Side-chain swaps in a nanobody against a UBC core domain-containing protein

The target was a UBC core domain-containing protein from Halobacteria, possibly a single domain of it.

Target sequence: MDEELSKTKMQKQVGDLESSPLPNQYGWELEEDGLNLFVTLPCPKDGTAYELKVNFDNFPQQAPSYQFTEKWPNCPNINEDKGICIDGTRECYTAFNHDERREDWDPDRFNLTTTLQKIYHLMRK

Starting nanobody, numbered sequentially rather than by an antibody scheme: DVQLQESGGGLVQAGGSLRLSCAASGSILGFRIVGWWRQAPGKEREFVARILNNGTIRLADSVKGRFTISIDSAENTLALQMNRLKPEDTAVYYCFARNDEKYWGQGTQVTVSS

Folding the sequences together gives this model.
């Protein structure tokens, strides 16, 4: 995959997110570094901030990877042992025993903004 | 209202060091995020380093190994130790803090001569 193409497609995704009201509404901070986007997510329950790394290697042919970088929030379906496997995350299409999901990745249906909303919703629980 | 004031900027030769400080009118430990961004002439403001209220530290790849970010809780300040400075580090450095709202300092100029 052409790294420059992946960067260009990533930048479009980040631009759409930044233009939306969501980062201000939820208190997210975004920092780009190469093909990585670092998102600071304040836990809705207590305000503790967590760092999520979104990796765009070979995007859009493969989904972005979503992983907390150091400390993981303790939430249903979000923990270090299981990763973040939901529609739109690489972990859901490439993890062992998820072969049946591989064809479900669709860059026209799943994007950075909606995937982050789903992850943040899981943190609310 | 929160006020942030940077200090410690100046002119330094390449390879030298500077230590930036940011004083906050409220408790520095009360923010979800505290950090440093910088802006070079003609460029967009860019991330340098930050600390989260869960203790997680991140530095930009361009400064890893050269810069260190820390909080001095006794002095209620955020610090950025900048070593092995390069001309590319020349910029106005801004202190940043966030809870629900974002707060920026006025900036301090760092100039690295070759």
């Amino acid at each position: 995959m052409d790294e420059e193409l992946s960067k260009t497609k990533m930048q479009k995704q980040v631009g759409d997110l930044e233009s939306s009201p969501l980062p201000n509404q939820y208190g997210w901070e975004l920092e780009e570094d190469g093909l990585n986007l670092f998102v600071t997510l304040p836990c809705p329950k207590d305000g503790t901030a967590y760092e999520l790394k979104v990796n765009f290697d070979n995007f859009p042919q493969q989904a972005p990877s979503y992983q907390f970088t150091e400390k993981w929030p303790n939430c249903p379906n979000i923990n270090e042992d299981k990763g973040i496997c939901i529609d739109g995350t690489r972990e859901c299409y490439t993890a062992f025993n998820h072969d049946e999901r591989r064809e479900d990745w669709d860059p026209d249906r799943f994007n950075l903004t909606t995937t982050l909303q789903k992850i943040y919703h899981l943190m609310r629980k | 209202d929160v006020q942030l004031q940077e200090s410690g900027g100046g002119l330094v030769q390449a390879g030298g060091s500077l230590r930036l400080s940011c004083a906050a009118s409220g408790s520095i430990l009360g923010f979800r995020i505290v950090g440093w961004w910088r802006q070079a002439p003609g460029k967009e403001r860019e991330f340098v380093a930050r600390i989260l209220n869960n203790g997680t530290i991140r530095l930009a790849d361009s400064v890893k190994g050269r810069f260190t970010i820390s909080i001095d809780s006794a002095e209620n300040t955020l610090a950025l130790q900048m070593n092995r400075l390069k001309p590319e580090d020349t910029a106005v450095y801004y202190c940043f803090a966030r809870n629900d709202e974002k707060y920026w300092g006025q900036g301090t100029q760092v100039t690295v001569s070759s």

All structures and outcomes here were computed predictions, and no affinity was measured.

When Leu52Tyr in the binder's CDR2 and Phe96Asn in its CDR3 were made together, predicted binding was far poorer than for the starting design. Leu52 had rested against target Thr40, Ala49, Tyr50 and Glu51, and Phe96 against target Glu29. The variant could not be placed reliably on the target, so its contacts were unknown, and neither swap could be blamed alone. The starting design remained the running best.

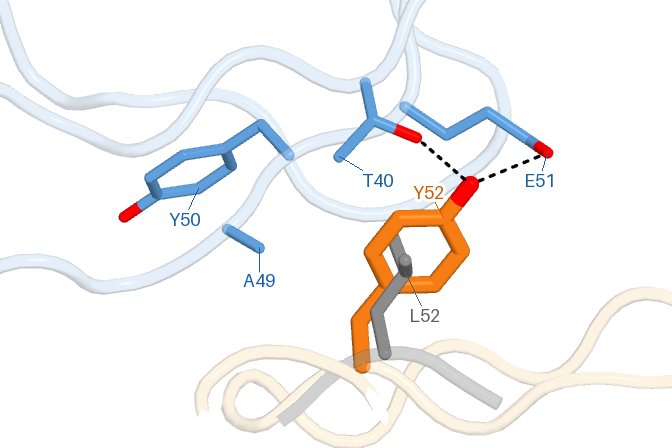
Leu52Tyr beside target Thr40, Ala49, Tyr50 and Glu51, with the old side chain in gray, the new one in orange and target residues in blue. These views use one predicted model apiece and draw its polar contacts as dashes; the discussion ignores those that don't recur across predictions.

Asn54Ser, within the binder's CDR2, disfavored binding in the model. Like asparagine, serine hydrogen-bonded to the backbone of target Ala49 and, through its own backbone, to target Lys71. However, it no longer packed against Lys71, and binder Trp37 lost contact with target Glu31. The shorter side chain probably filled the site less well, and Asn54 was kept.

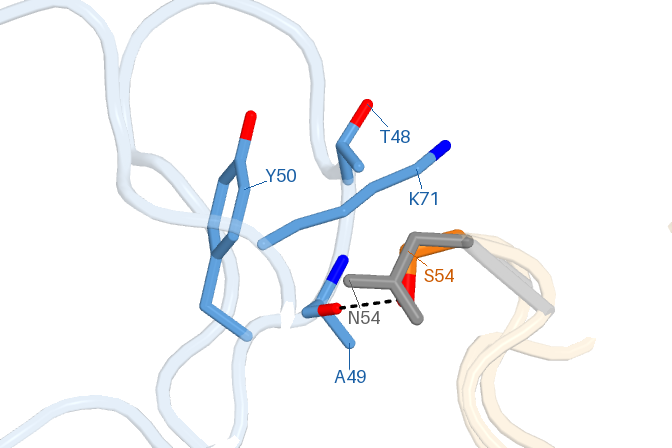
Asn54Ser with target Thr48, Ala49, Tyr50 and Lys71.

Asn54His, compared with the running best, was predicted to reduce affinity sharply. No dependable model of the complex emerged. Histidine can form hydrogen bonds, but its ring may have been too bulky for the space by target Ala49 and Lys71. With both a smaller and a larger residue faring worse, asparagine appeared well matched to the site.

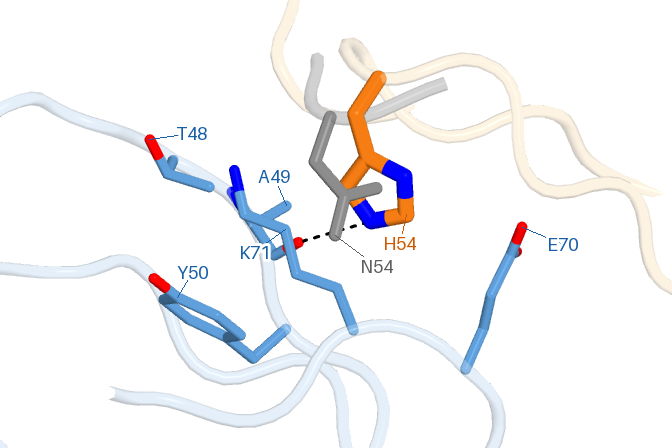
Asn54His with target Thr48, Ala49, Tyr50, Glu70 and Lys71.

Upon the swap Ile33Asn in CDR1, the complex was predicted to form about as readily. Isoleucine had packed against target Glu29 and Thr40, whereas asparagine hydrogen-bonded to Glu29. Meanwhile, binder Arg98 lost its hydrogen bond to the backbone of target Trp28, and binder Lys102 its salt bridge to Glu29. Gain and losses may have roughly canceled, and the swap was not carried forward.

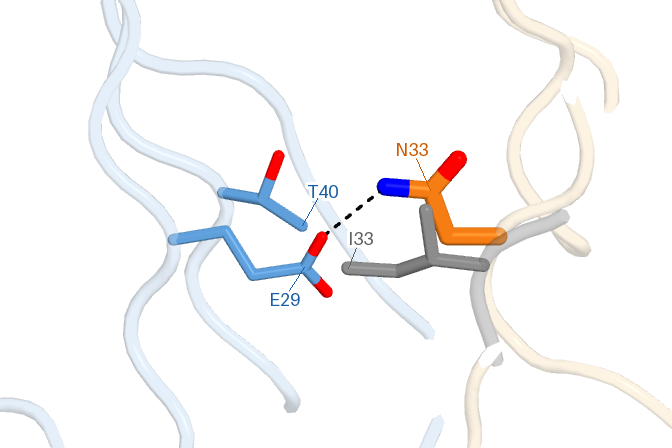
Ile33Asn with target Glu29 and Thr40.

With Arg32Tyr in CDR1, binding was expected to be better. Arginine had lain against target Pro42 and Gly47 without forming a salt bridge. Tyrosine packed against target Gly27, Pro42 and Ala49 and hydrogen-bonded to the Gly27 backbone, while binder Arg58 gained contact with target Glu31. A flat ring with a polar tip plausibly suited these small, uncharged residues better than a flexible, charged chain. This variant became the running best.

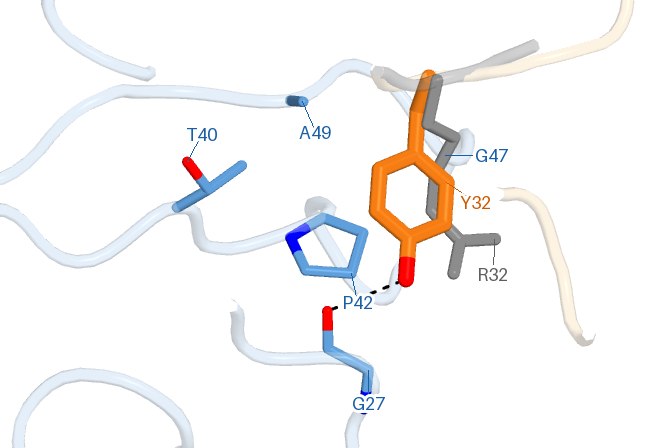
Arg32Tyr with target Gly27, Thr40, Pro42, Gly47 and Ala49.

Asn53Ser in CDR2 strongly disfavored predicted binding. Asparagine had hydrogen-bonded to the backbone of target Gly47 and Ala49 and packed against target Thr48. Serine retained only the bond to Ala49, and binder Thr56 shifted its packing from target Glu51 to Glu70. The short hydroxyl side chain apparently could not span the backbone as the amide had, so Asn53 stayed.

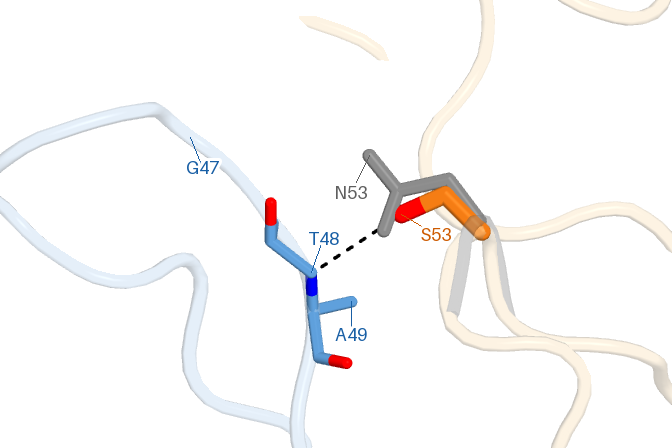
Asn53Ser with target Gly47, Thr48 and Ala49.

Relative to the running best, Leu52Arg was predicted to reduce affinity greatly. The variant had no trustworthy bound arrangement. Although target Glu51 offered an opposite charge nearby, leucine's place against target Thr40, Ala49 and Tyr50 probably called for a compact, nonpolar side chain. Leu52 was retained.

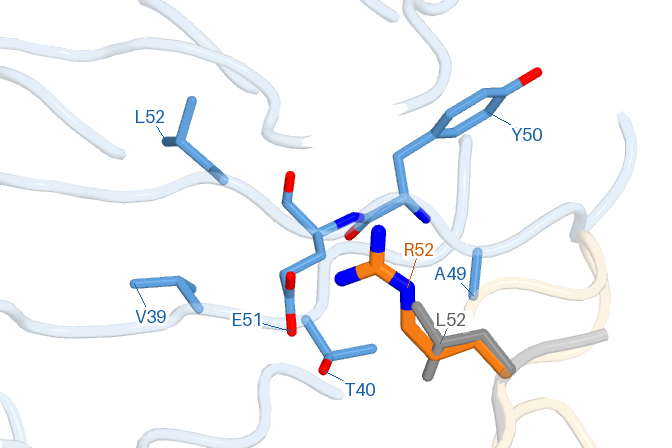
Leu52Arg laid onto the earlier design's pose, with target Val39, Thr40, Ala49, Tyr50, Glu51 and Leu52.

Upon the swap Asn53Asp, the modelled complex formed much less readily. Aspartate kept the hydrogen bond to the target Ala49 backbone but lost the contacts with Gly47 and Thr48. Binder Thr56 gained packing against target Glu70 and Lys71, but binder Leu52 and Thr56 stopped packing against target Glu51, and binder Arg58 against target Glu31. Aspartate is nearly the shape of asparagine, yet it is charged and its side chain cannot donate a hydrogen bond. Reach alone therefore seemed insufficient here, and the swap was dropped.

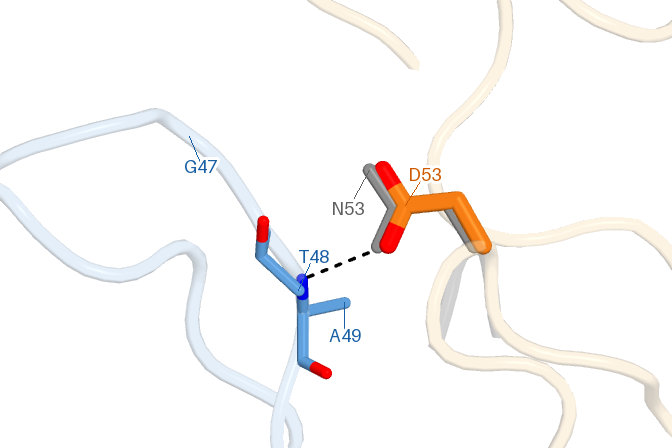
Asn53Asp with target Gly47, Thr48 and Ala49.

When Thr56Leu was made in CDR2, predicted binding was poorer. Threonine had packed against target Glu51 and hydrogen-bonded to target Glu70, whereas leucine merely lay against Glu70. Removing a hydroxyl from between acidic residues was the likely cost, and Thr56 was kept.

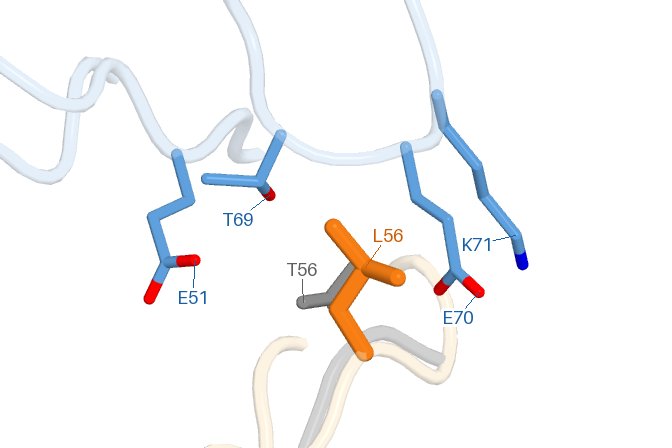
Thr56Leu with target Glu51, Thr69, Glu70 and Lys71.

Ile33Leu in CDR1 and Lys102Arg in CDR3 together favored binding in the model. Leucine packed against target Glu29 and Thr40, as isoleucine had. Arginine preserved lysine's salt bridge to Glu29 and added a hydrogen bond to target Asn24. Its broad guanidinium group, able to serve several partners, offered a possible explanation, but neither swap was tested alone. Both entered the running best.

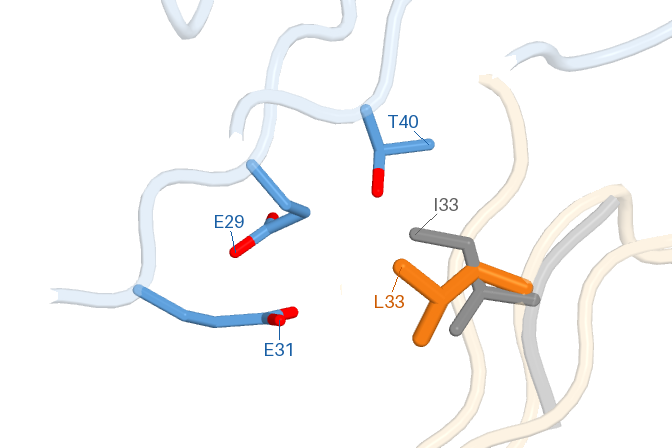
Ile33Leu with target Glu29, Glu31 and Thr40.

Arg58Thr in CDR2 with Phe96Leu in CDR3 was predicted to leave affinity far below that of the running best. Arg58 had packed against target Glu31 and Phe38 and formed salt bridges with Glu31 and Glu51, while threonine offered only a hydrogen bond to Glu51. Leu96 made no lasting contact where phenylalanine had met target Glu29. Binder Thr56 also lost its packing on Glu51, and binder Arg98 and Arg102 their hydrogen bonds to target Trp28 and Asn24. The damage could not be divided between the swaps, and neither was kept.

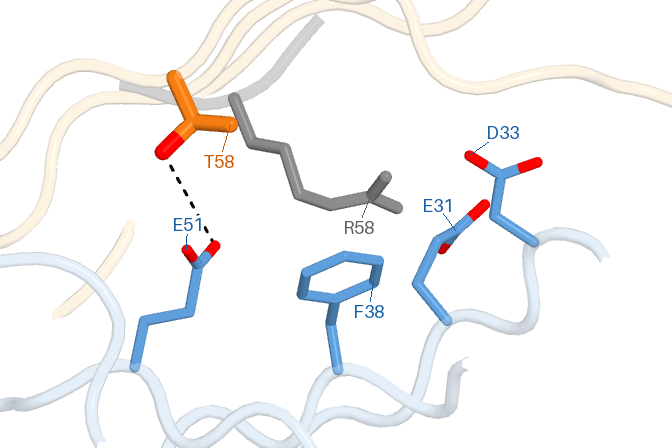
Arg58Thr with target Glu31, Asp33, Phe38 and Glu51.

Upon the paired swaps Arg58Leu and Arg98Gln, the complex was expected to form far less readily. In CDR3, Arg98 had packed against target Gly27 and Glu29, hydrogen-bonded to the Trp28 backbone and formed a salt bridge with Glu29. The variant lacked a credible bound structure. Each swap removed a positive charge facing target glutamates, so either or both could have been responsible. Both arginines stayed.

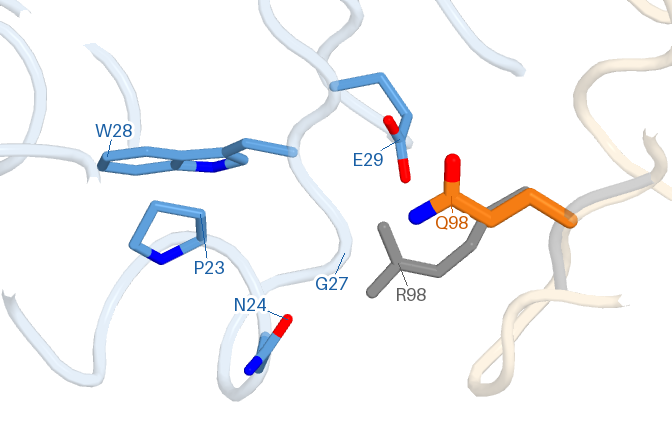
Arg98Gln laid onto the earlier design's pose, with target Pro23, Asn24, Gly27, Trp28 and Glu29.

With Arg102Ala, binding was likely to be poorer. Alanine had no steady contact in place of arginine's bonds to target Asn24 and Glu29. Binder Arg98 also lost its hydrogen bond to target Trp28, although binder Trp37 regained contact with target Glu31. The result suggested that a long, basic side chain was useful here, and Arg102 was retained.

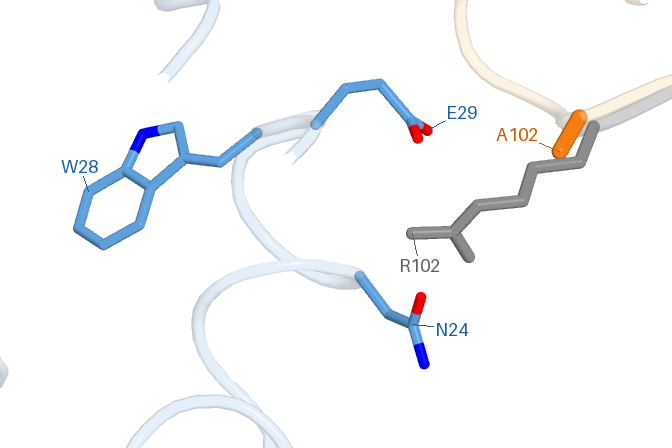
Arg102Ala with target Asn24, Trp28 and Glu29.

Leu52Phe, within CDR2, heavily disfavored predicted binding, and the model settled on no reliable placement. Since phenylalanine is nonpolar, hydrophobicity alone was evidently not enough. Tyrosine, arginine and phenylalanine are all larger than leucine, which suggested limited room against target Thr40 and Ala49 to Glu51. Leucine again stayed.

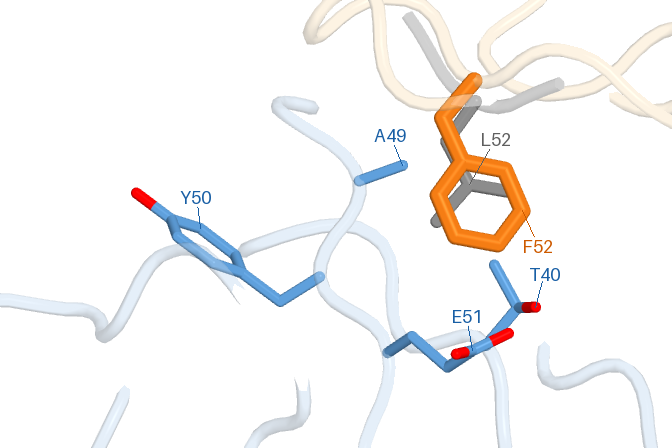
Leu52Phe with target Thr40, Ala49, Tyr50 and Glu51.

Asn53His, compared with the running best, was predicted to reduce affinity steeply. Its contacts could not be assigned with confidence. Taken with the serine and aspartate variants, this implied that the target backbone from Gly47 to Ala49 favored both the size and the bonding pattern of asparagine, which was kept.

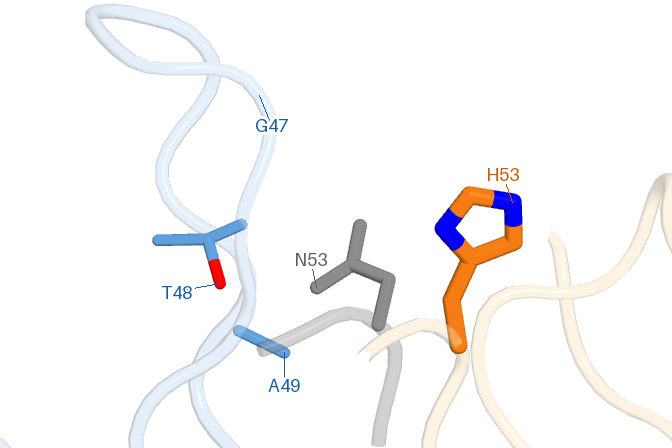
Asn53His with target Gly47, Thr48 and Ala49.

Upon the swap Arg50Ser in CDR2, the modelled complex formed more readily. Arginine had formed salt bridges with target Glu31 and Glu51, whereas serine only grazed Glu51. Binder Arg58 also lost its contacts with Glu31, and binder Thr56 its packing on Glu51, while Trp37 in the binder's framework gained a hydrogen bond to Glu31. These contacts did not readily explain the improvement, though relief of crowding between neighboring arginines was one possibility. This variant became the running best.

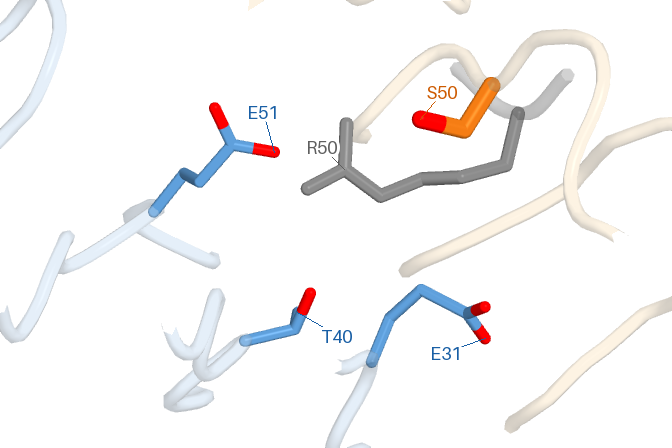
Arg50Ser with target Glu31, Thr40 and Glu51.

When Arg58Gly was made, predicted binding was far poorer, with no convincing complex. Arginine had packed against target Phe38 and Glu51 and supplied the remaining salt bridge to Glu51. Glycine could do neither and may also have loosened the binder's backbone. This single swap pointed to the importance of Arg58, at least once Arg50 was gone, and it was rejected.

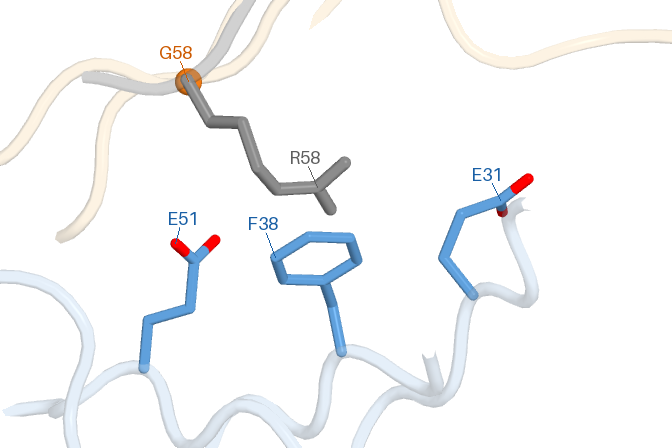
Arg58Gly laid onto the earlier design's pose, with target Glu31, Phe38 and Glu51.

The best design overall carried Arg32Tyr, Ile33Leu, Arg50Ser and Lys102Arg. It was predicted to bind far better than the starting nanobody, with a confidently modelled interface.

Final sequence: DVQLQESGGGLVQAGGSLRLSCAASGSILGFYLVGWWRQAPGKEREFVASILNNGTIRLADSVKGRFTISIDSAENTLALQMNRLKPEDTAVYYCFARNDERYWGQGTQVTVSS

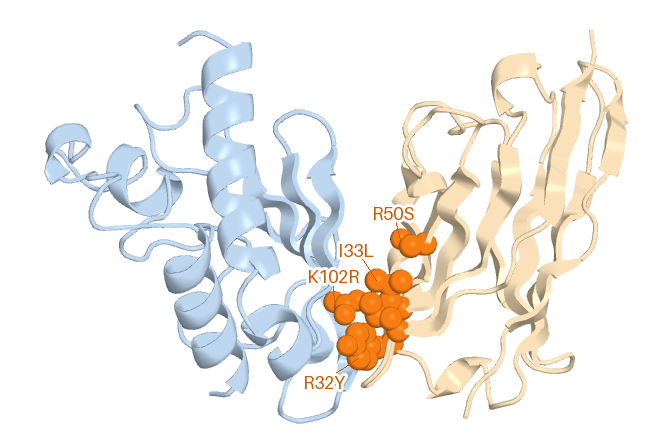
The whole final complex, with the target in pale blue, the binder in pale orange and the side chains that differ from the start as orange spheres.

The predictions favored a closely fitted CDR2 against target residues Gly47 to Glu51 and Glu70 to Lys71. This meant a compact, nonpolar leucine at binder position 52, asparagines at 53 and 54 to bond with the target backbone, and threonine's hydroxyl at 56 for Glu70. Larger residues at 52 to 54, serine at 53 or 54, aspartate at 53 and leucine at 56 were choices to avoid.

In CDR1, the predictions favored tyrosine at 32 over target Gly27, Pro42 and Ala49, while position 33 was more tolerant. They also favored arginine at binder position 58 for target Glu51, and at 102 for target Glu29 and Asn24. Phe96 and Arg98 met Glu29 as well, but were never changed alone. Not every salt bridge was worth keeping: at binder position 50, the predictions preferred a small serine to an arginine paired with the target's glutamates.